# Reading a nanobody interface, side chain by side chain

The starting design is a 126-residue nanobody that sits with all three CDR loops against its target, a DUF3304 domain-containing protein from Gammaproteobacteria. Nothing here is measured: the structures are predicted, and each effect reflects how a model rates the interface.

Target sequence, possibly one domain of the protein: MFNIGFVLYTPGDEPGSLNAKWCHPFFSKGVYGTGKATGGPAQGYTGTYQIRYFDKGGAEVGGFELEIKKVGDYYELAWIDNGEIMDRGIGMEVAEGLAAGWRRVSDTPPQTFETQE

Starting nanobody: QVQLVESGGGLVQAGGSLRLSCAVSGRILLIYAIGWFRQAPGKEREFVAGISWYGDETYVADSAKGRFTISRDNAKNSVYLQMDSLKPEDTALYYCAAKVSYRDKGYSDVSAYSYWGQGTQVTVSS

Predicted structure:
């Protein structure tokens, strides 16, 4: 099972906004979800956004602060909830927008649950 | 923001099996882990099993090891607790719960879970 998500951001209708098309194998079965980022910079992708994600039926399934930073030739992304980085990604600018792969941070629950020795 | 609905409880004879289901909806991308907890009359709520939402890691309490298995169906946004070799001491109200932050206490700590279902009763007769 691939724990890897993908998203394409394209410029939205308003300055500082992006449209999103996303998928993740755990939650998508061959059908993309959508999203809307707002509050970002008027130009370029680098900046901080509020991002909302929707499933194929239009129900809101997630919301994060999104930080995008240009690092030389590519982009680094972080999705943040309540001050915690939940996901990280890297992205490449393409003709249509910004394409990024992302992953939930790998702070998997330790085997220090009550069942650990 | 996250809703959880348990089902599959009931009456079963000792040595029998049940499968509990937890249907998860709402802002599911915020979830870090799902846990099953149980509460018997006159006792504190206790951890039974947990599963990472984005990973394949599972954790089972000592009292349930070898008998209970937790699993996930991504297509249905559901988590299952398969309970085999049931004993009368497993009689309890079973809850599923969602942990939306990993900075707080460990996965067996009830206070780390922010969203709870209403529970489903499991009764194991002698």
């Amino acid at each position: 099972m691939f724990n890897i998500g993908f998203v394409l951001y394209t410029p939205g209708d308003e300055p500082g906004s992006l449209n999103a098309k996303w998928c993740h194998p755990f939650f998508s079965k061959g059908v993309y979800g959508t999203g809307k980022a707002t509050g970002g910079p008027a130009q370029g992708y680098t900046g901080t956004y509020q991002i909302r994600y929707f499933d194929k039926g239009g129900a809101e399934v997630g919301g994060f602060e999104l930080e995008i930073k240009k690092v030389g030739d590519y982009y680094e992304l972080a999705w943040i909830d309540n001050g915690e980085i939940m996901d990280r990604g890297i992205g490449m600018e393409v003709a249509e927008g910004l394409a990024a792969g992302w992953r939930r941070v790998s702070d998997t629950p330790p085997q220090t649950f009550e069942t650990q020795e | 923001q996250v809703q959880l609905v348990e089902s599959g409880g009931g009456l079963v004879q000792a040595g029998g099996s049940l499968r509990l289901s937890c249907a998860v909806s709402g802002r599911i991308l915020l979830i870090y882990a799902i846990g099953w907890f149980r509460q018997a009359p006159g006792k504190e709520r206790e951890f039974v099993a947990g599963i990472s939402w984005y990973g394949d890691e599972t954790y089972v309490a000592d009292s349930a090891k070898g008998r209970f298995t937790i699993s996930r169906d991504n297509a249905k946004n559901s988590v299952y607790l398969q309970m085999d070799s049931l004993k009368p001491e497993d009689t309890a109200l079973y809850y599923c719960a969602a942990k939306v932050s990993y900075r707080d206490k460990g996965y067996s700590d009830v206070s780390a879970y922010s969203y709870w279902g209403q529970g489903t009763q499991v009764t194991v007769s002698s």

Numbering runs sequentially along each chain, not by an antibody scheme. In CDR1, Arg27 pairs with target Glu60, Ile28 and Leu29 hydrogen-bond backbone to backbone with target Val61, and Leu29 nestles among target Trp22, Phe27, Tyr53 and Phe64. In CDR2, Tyr54 lies against target His24, Phe27, Trp102 and Arg104. CDR3 reaches target Glu84 through Ser101 and Arg103.

Every substitution is in the nanobody, and each step builds on the best design so far.

## The rim and the aromatic patch

Q: What do Gly55 to Leu, Tyr59 to Phe and Ser101 to Asn do?

A: The variant scores below the start. Phe59 loses the tyrosine's contact with target Phe113, Asn101 loses the serine's hydrogen bond to target Glu84, and Leu55 only grazes the surface. Tyr54 also slips from target Asn3 and Trp102.

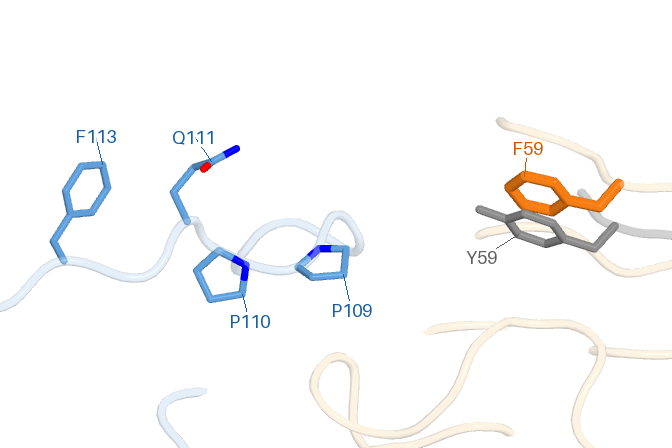
Tyr59 to Phe near target Pro110 and Phe113, with the old side chain gray, the new one orange and target residues blue. Throughout, dashed lines are the polar contacts of just the one model drawn; the text goes by what most predictions agree on, which may be fewer bonds.

Q: How about Ile31 to Tyr, Ser52 to Gly and Tyr59 to Asn?

A: The calculation strongly disfavors them and finds no reliable binding pose. Ile31 had bonded to target Arg104 through its backbone and Tyr59 had touched target Phe113, while Ser52 had no stable partner. The culprit is unclear.

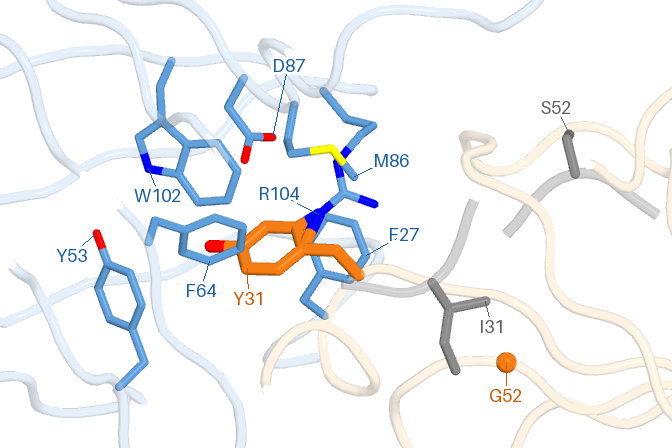
Ile31 to Tyr and Ser52 to Gly, with target Phe27, Trp102 and Arg104.

Q: What follows from Leu29 to Asp, Tyr54 to Glu and Ser101 to Lys?

A: This ranks far worse, with no dependable pose. Leu29 and Tyr54 had both covered aromatic target surface, where carboxylates would probably shed water for little return. Ser101's bond to target Glu84 is also at stake.

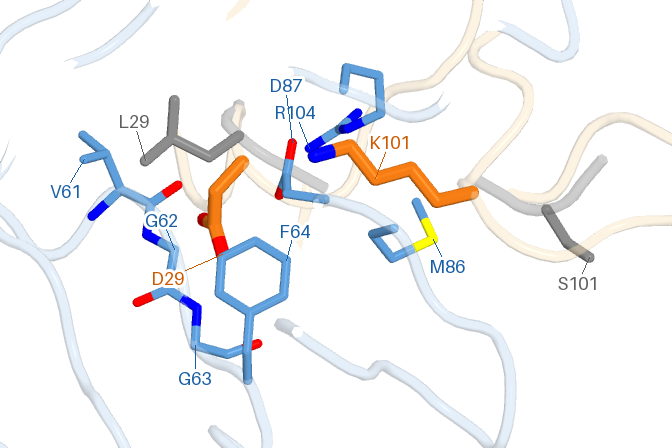
Leu29 to Asp and Ser101 to Lys, overlaid on the earlier pose near target Val61, Phe64 and Met86.

Q: What happens with Tyr32 to Glu, Tyr54 to Phe and Glu57 to Arg?

A: The modelled interface improves, and all three carry forward. Where Tyr32 leaned on target Asp107, Glu32 forms a salt bridge with target Arg104 and a hydrogen bond to Ser106, plausibly a better charge match. Phe54 keeps the ring packing without the hydroxyl's bond to Arg104. Arg57 moves from target Thr108 to Pro109 and Pro110.

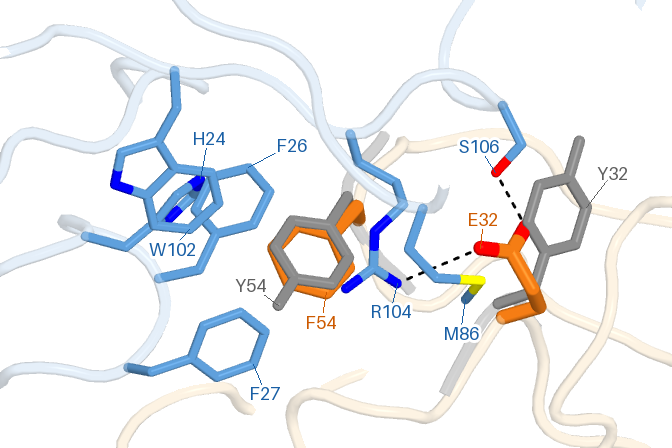
Tyr54 to Phe and Tyr32 to Glu, with target Phe27, Trp102, Arg104 and Ser106.

Q: Where do Phe54 to Met, Tyr59 to His and Tyr102 to Ser lead?

A: They rank worse than the best design so far, and the pose shifts. Met54 loses target His24 and Trp102, suggesting that a flat ring fits better. Ser102 gives up packing on target Glu84, Val105 and Ser106. His59 finds the backbone of target Phe113, but Glu32's salt bridge breaks.

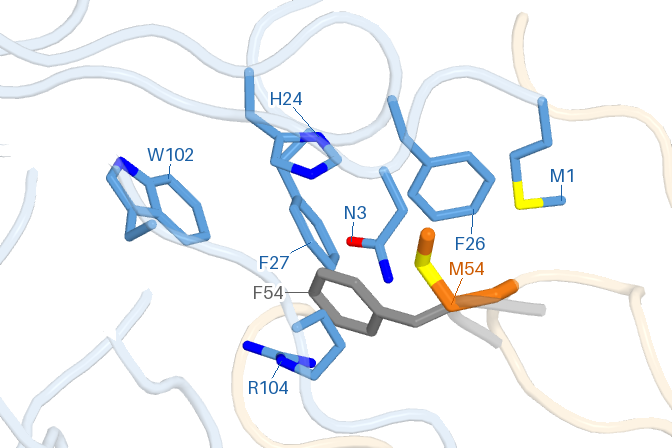
Phe54 to Met among target His24, Phe27, Trp102 and Arg104.

## CDR1 along the target's strand

Q: What about Leu30 to Asn, Gly55 to Glu and Tyr107 to Ile?

A: The calculation favors this set, which becomes the best design so far. Leu30 had simply rested on target Phe64 and Asp81. Asn30 keeps the Phe64 contact and hydrogen-bonds to Asp81 and the target's Gly63 backbone, so an amide seems to suit this partly polar spot. Glu55 makes only glancing contact and position 107 has no steady partner either way, though neither can be ruled out. The gain comes despite losing Glu32's salt bridge.

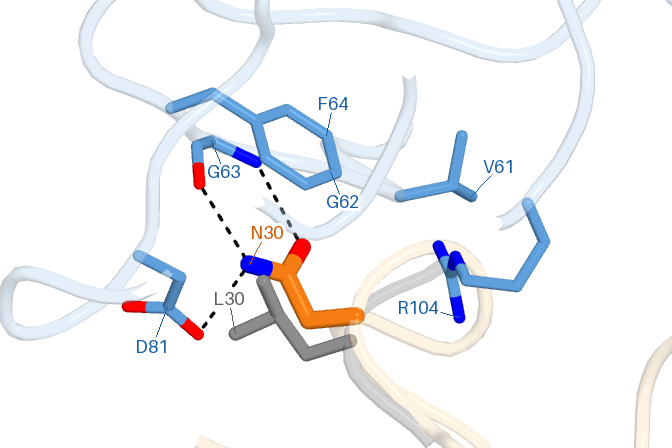
Leu30 to Asn beside target Gly63, Phe64 and Asp81.

Q: How do Asn30 to Ser, Glu32 to Phe and Tyr102 to Trp fare?

A: The modelled interface deteriorates and the pose moves. Ser30, perhaps too short, loses the asparagine's hydrogen bonds, and Leu29 leaves target Tyr53. Both new rings find contacts around target Val105 and Asp107, apparently without compensating.

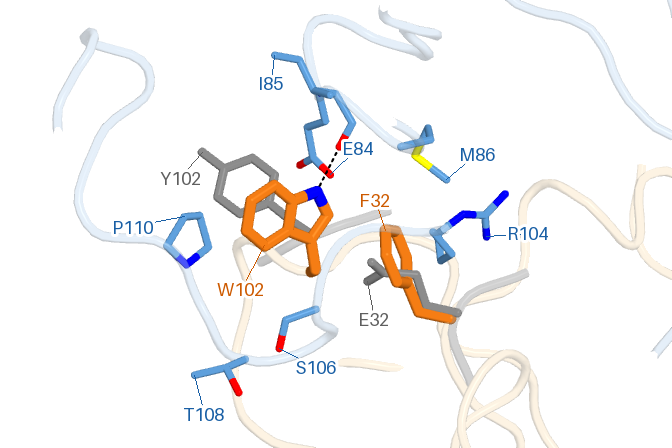
Tyr102 to Trp and Glu32 to Phe near target Glu84, Met86 and Arg104.

Q: And Asn30 to Val, Trp53 to Met and Lys99 to Leu?

A: These score far below the best design so far. Val30 still touches target Phe64, but its side chain cannot hydrogen-bond. Arg27 swings from target Glu60 to Asp81, so a rearranged CDR1 may be the cost. Met53 keeps the contact with target Phe27, and position 99 stays without a partner.

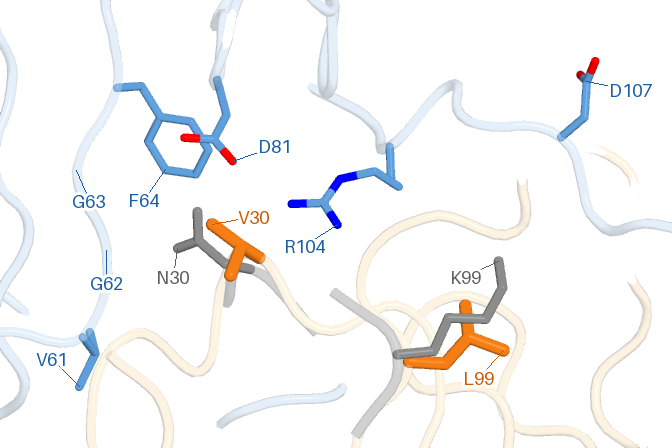
Asn30 to Val and Lys99 to Leu, with target Phe64, Asp81 and Asp107.

Q: What comes of Leu29 to Asn, Asn30 to Asp and Tyr102 to Phe?

A: The variant is heavily disfavored, and its placement is uncertain. On the earlier pose, Asn29 would put a polar group in a greasy pocket, and Asp30 would face the like charge of target Asp81. Either could outweigh losing Tyr102's hydroxyl.

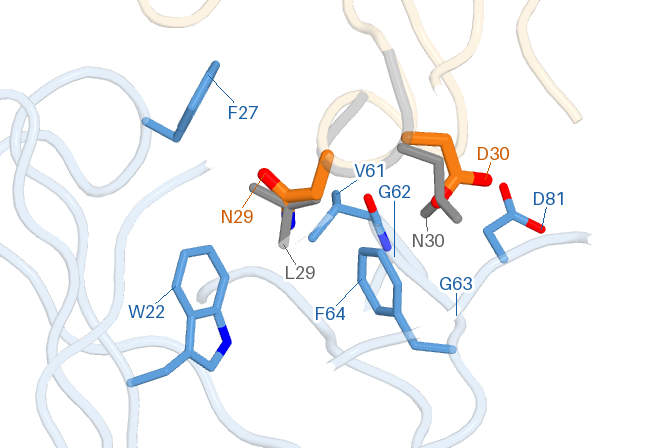
Leu29 to Asn and Asn30 to Asp, overlaid on the earlier pose by target Trp22, Phe64 and Asp81.

## Around target Phe27

Q: What does Phe54 to Tyr do alone?

A: The ranking is essentially unchanged, and Phe54 stays. Tyrosine covers the same surface and regains its hydrogen bond to target Arg104, while the backbone bond to target Asn3 drops out. The hydroxyl looks optional, which suggests the earlier gain alongside Phe54 came from position 32, 57 or both.

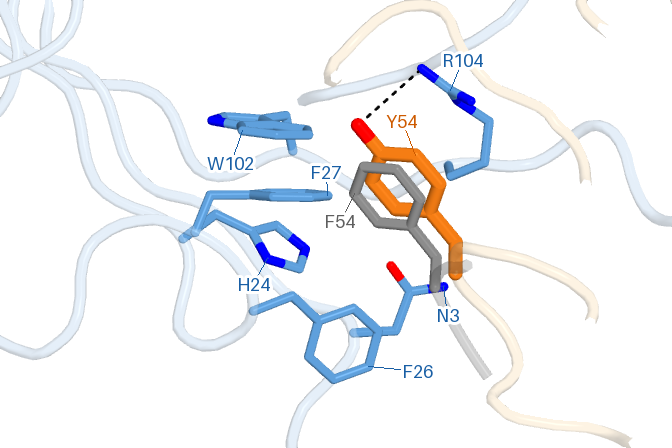
Phe54 to Tyr among target Asn3, His24, Phe27, Trp102 and Arg104.

Q: What if Phe54 to Tyr comes with Leu29 to Val and Asn30 to Ser?

A: The result ranks far worse, with no trustworthy pose. Since Tyr54 alone is neutral, suspicion falls on CDR1. Valine is hydrophobic but may be too short for the pocket, and Ser30 has already failed to keep the bonds to target Gly63 and Asp81.

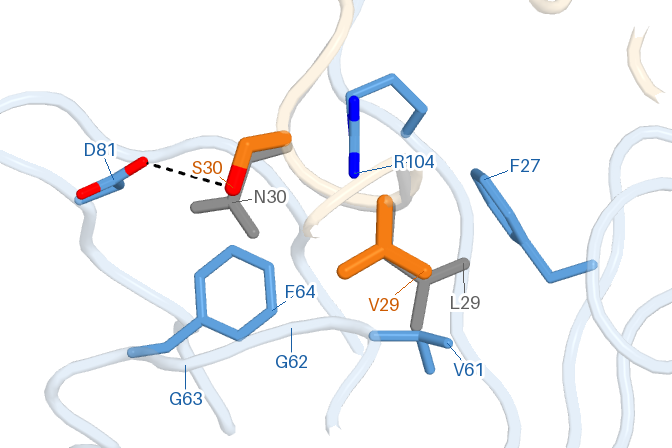
Leu29 to Val and Asn30 to Ser near target Phe27, Phe64 and Asp81.

Q: How does the model treat Arg27 to Glu, Asn30 to Arg and Phe54 to Asn?

A: The interface deteriorates sharply, in a shifted pose. Glu27 turns the salt bridge with target Glu60 into a likely repulsion, and Asn54 loses target His24, Phe27 and Trp102. Arg30 pairs with target Asp81 but lets go of Gly63 and Phe64.

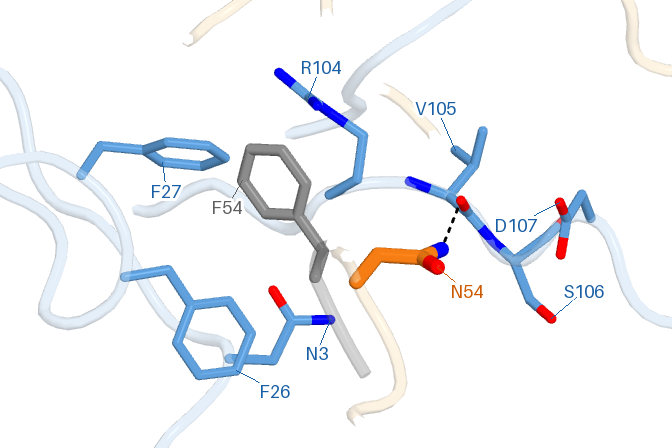
Phe54 to Asn near target Phe27, Arg104 and Val105.

Q: What is the effect of Leu29 to Asp, Trp53 to Phe and Tyr102 to Phe?

A: This scores far lower, and the model cannot settle on a pose. Positions 53 and 102 stay aromatic, so the likeliest cause is a charge replacing leucine in the pocket by target Trp22 and Phe64.

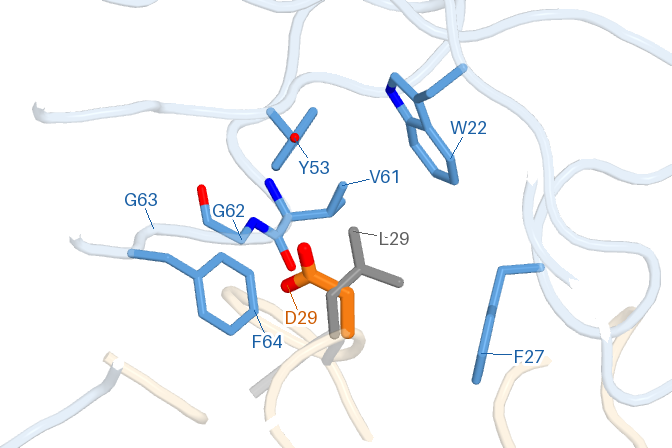
Leu29 to Asp, overlaid on the earlier pose among target Trp22, Phe27, Tyr53 and Phe64.

## Between target Glu84 and Arg104

Q: What does Tyr102 to Lys do alone?

A: It scores above the best design so far and is kept. Tyrosine had rested on target Glu84 and Asp107. Lysine lies along target Met86 and Val105, hydrogen-bonds to Val105's backbone and bonds to Glu84 through its own. Glu32's salt bridge with target Arg104 also returns. A flexible chain with a polar tip seems to fit, despite Arg104's nearby positive charge.

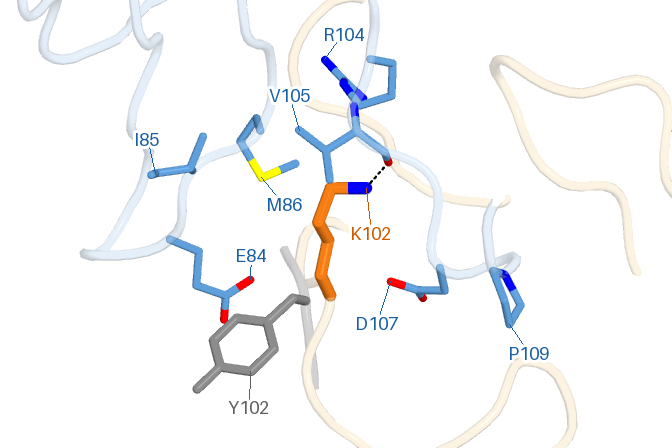
Tyr102 to Lys among target Glu84, Met86, Arg104 and Val105.

Q: What about Asn30 to Gln, Glu32 to Leu and Lys102 to Pro?

A: The calculation disfavors them. Gln30 preserves the asparagine's contacts, which points to the other two. Leu32 trades the salt bridge for packing on target Met86, and Pro102, lacking both a backbone NH and an amine tip, loses the lysine's hydrogen bonds.

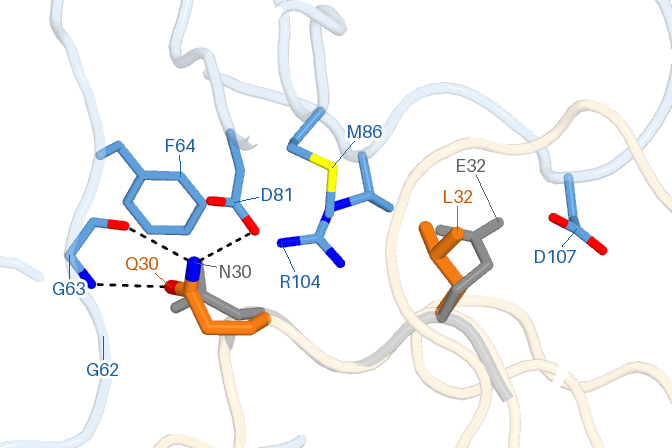
Asn30 to Gln and Glu32 to Leu, with target Asp81, Met86 and Arg104.

Q: How do Asn30 to Tyr, Arg57 to Phe and Ser101 to Ile turn out?

A: They rank far worse. Tyr30 keeps the bond to target Gly63 but merely packs against Asp81. Phe57 loses arginine's hydrogen bond to target Thr108, Ile101 loses serine's to target Glu84, and Glu32's salt bridge goes too. Nonpolar surface seems a poor exchange for these polar links.

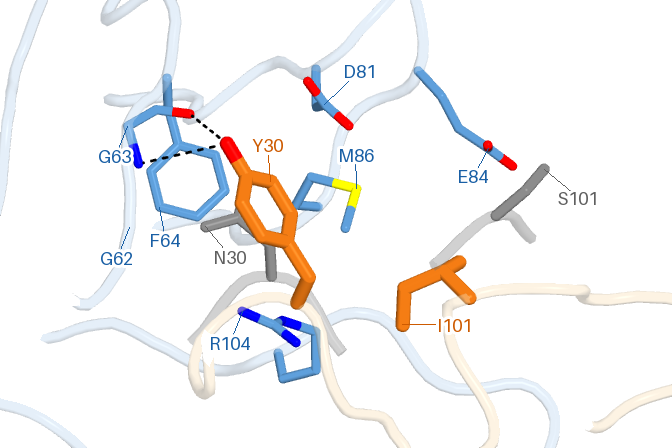
Asn30 to Tyr and Ser101 to Ile near target Asp81, Glu84 and Met86.

## What this target wants

The overall best design carries Asn30, Glu32, Phe54, Glu55, Arg57, Lys102 and Ile107. It ranks far better than the start, with a confidently predicted interface.

Final nanobody: QVQLVESGGGLVQAGGSLRLSCAVSGRILNIEAIGWFRQAPGKEREFVAGISWFEDRTYVADSAKGRFTISRDNAKNSVYLQMDSLKPEDTALYYCAAKVSKRDKGISDVSAYSYWGQGTQVTVSS

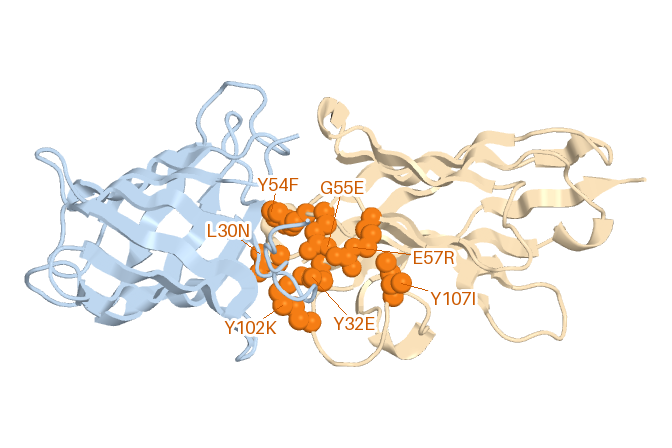
The whole final complex, with the target pale blue, the nanobody pale orange and side chains that differ from the start as orange spheres.

The predictions favor a hydrophobic core of Leu29 in the target's aromatic pocket, held beside the backbone pairing with target Val61, and Phe or Tyr at nanobody position 54. Every variant replacing Leu29 loses its pose, though none changes it alone.

Around that core, they favor matched polar groups: Arg27 facing target Glu60, an amide at position 30 for target Gly63 and Asp81, Glu32 facing target Arg104, and Ser101 and Arg103 at target Glu84. Glu55 and Arg57 reach target Ser106 and Thr108. Lys102 is the only gain shown in isolation, so the other preferences are inferred from combinations.

The predictions argue against shrinking Leu29 or making it polar, removing the ring at 54, facing the target's acidic residues with more acid, and trading the surrounding hydrogen bonds for hydrophobic bulk.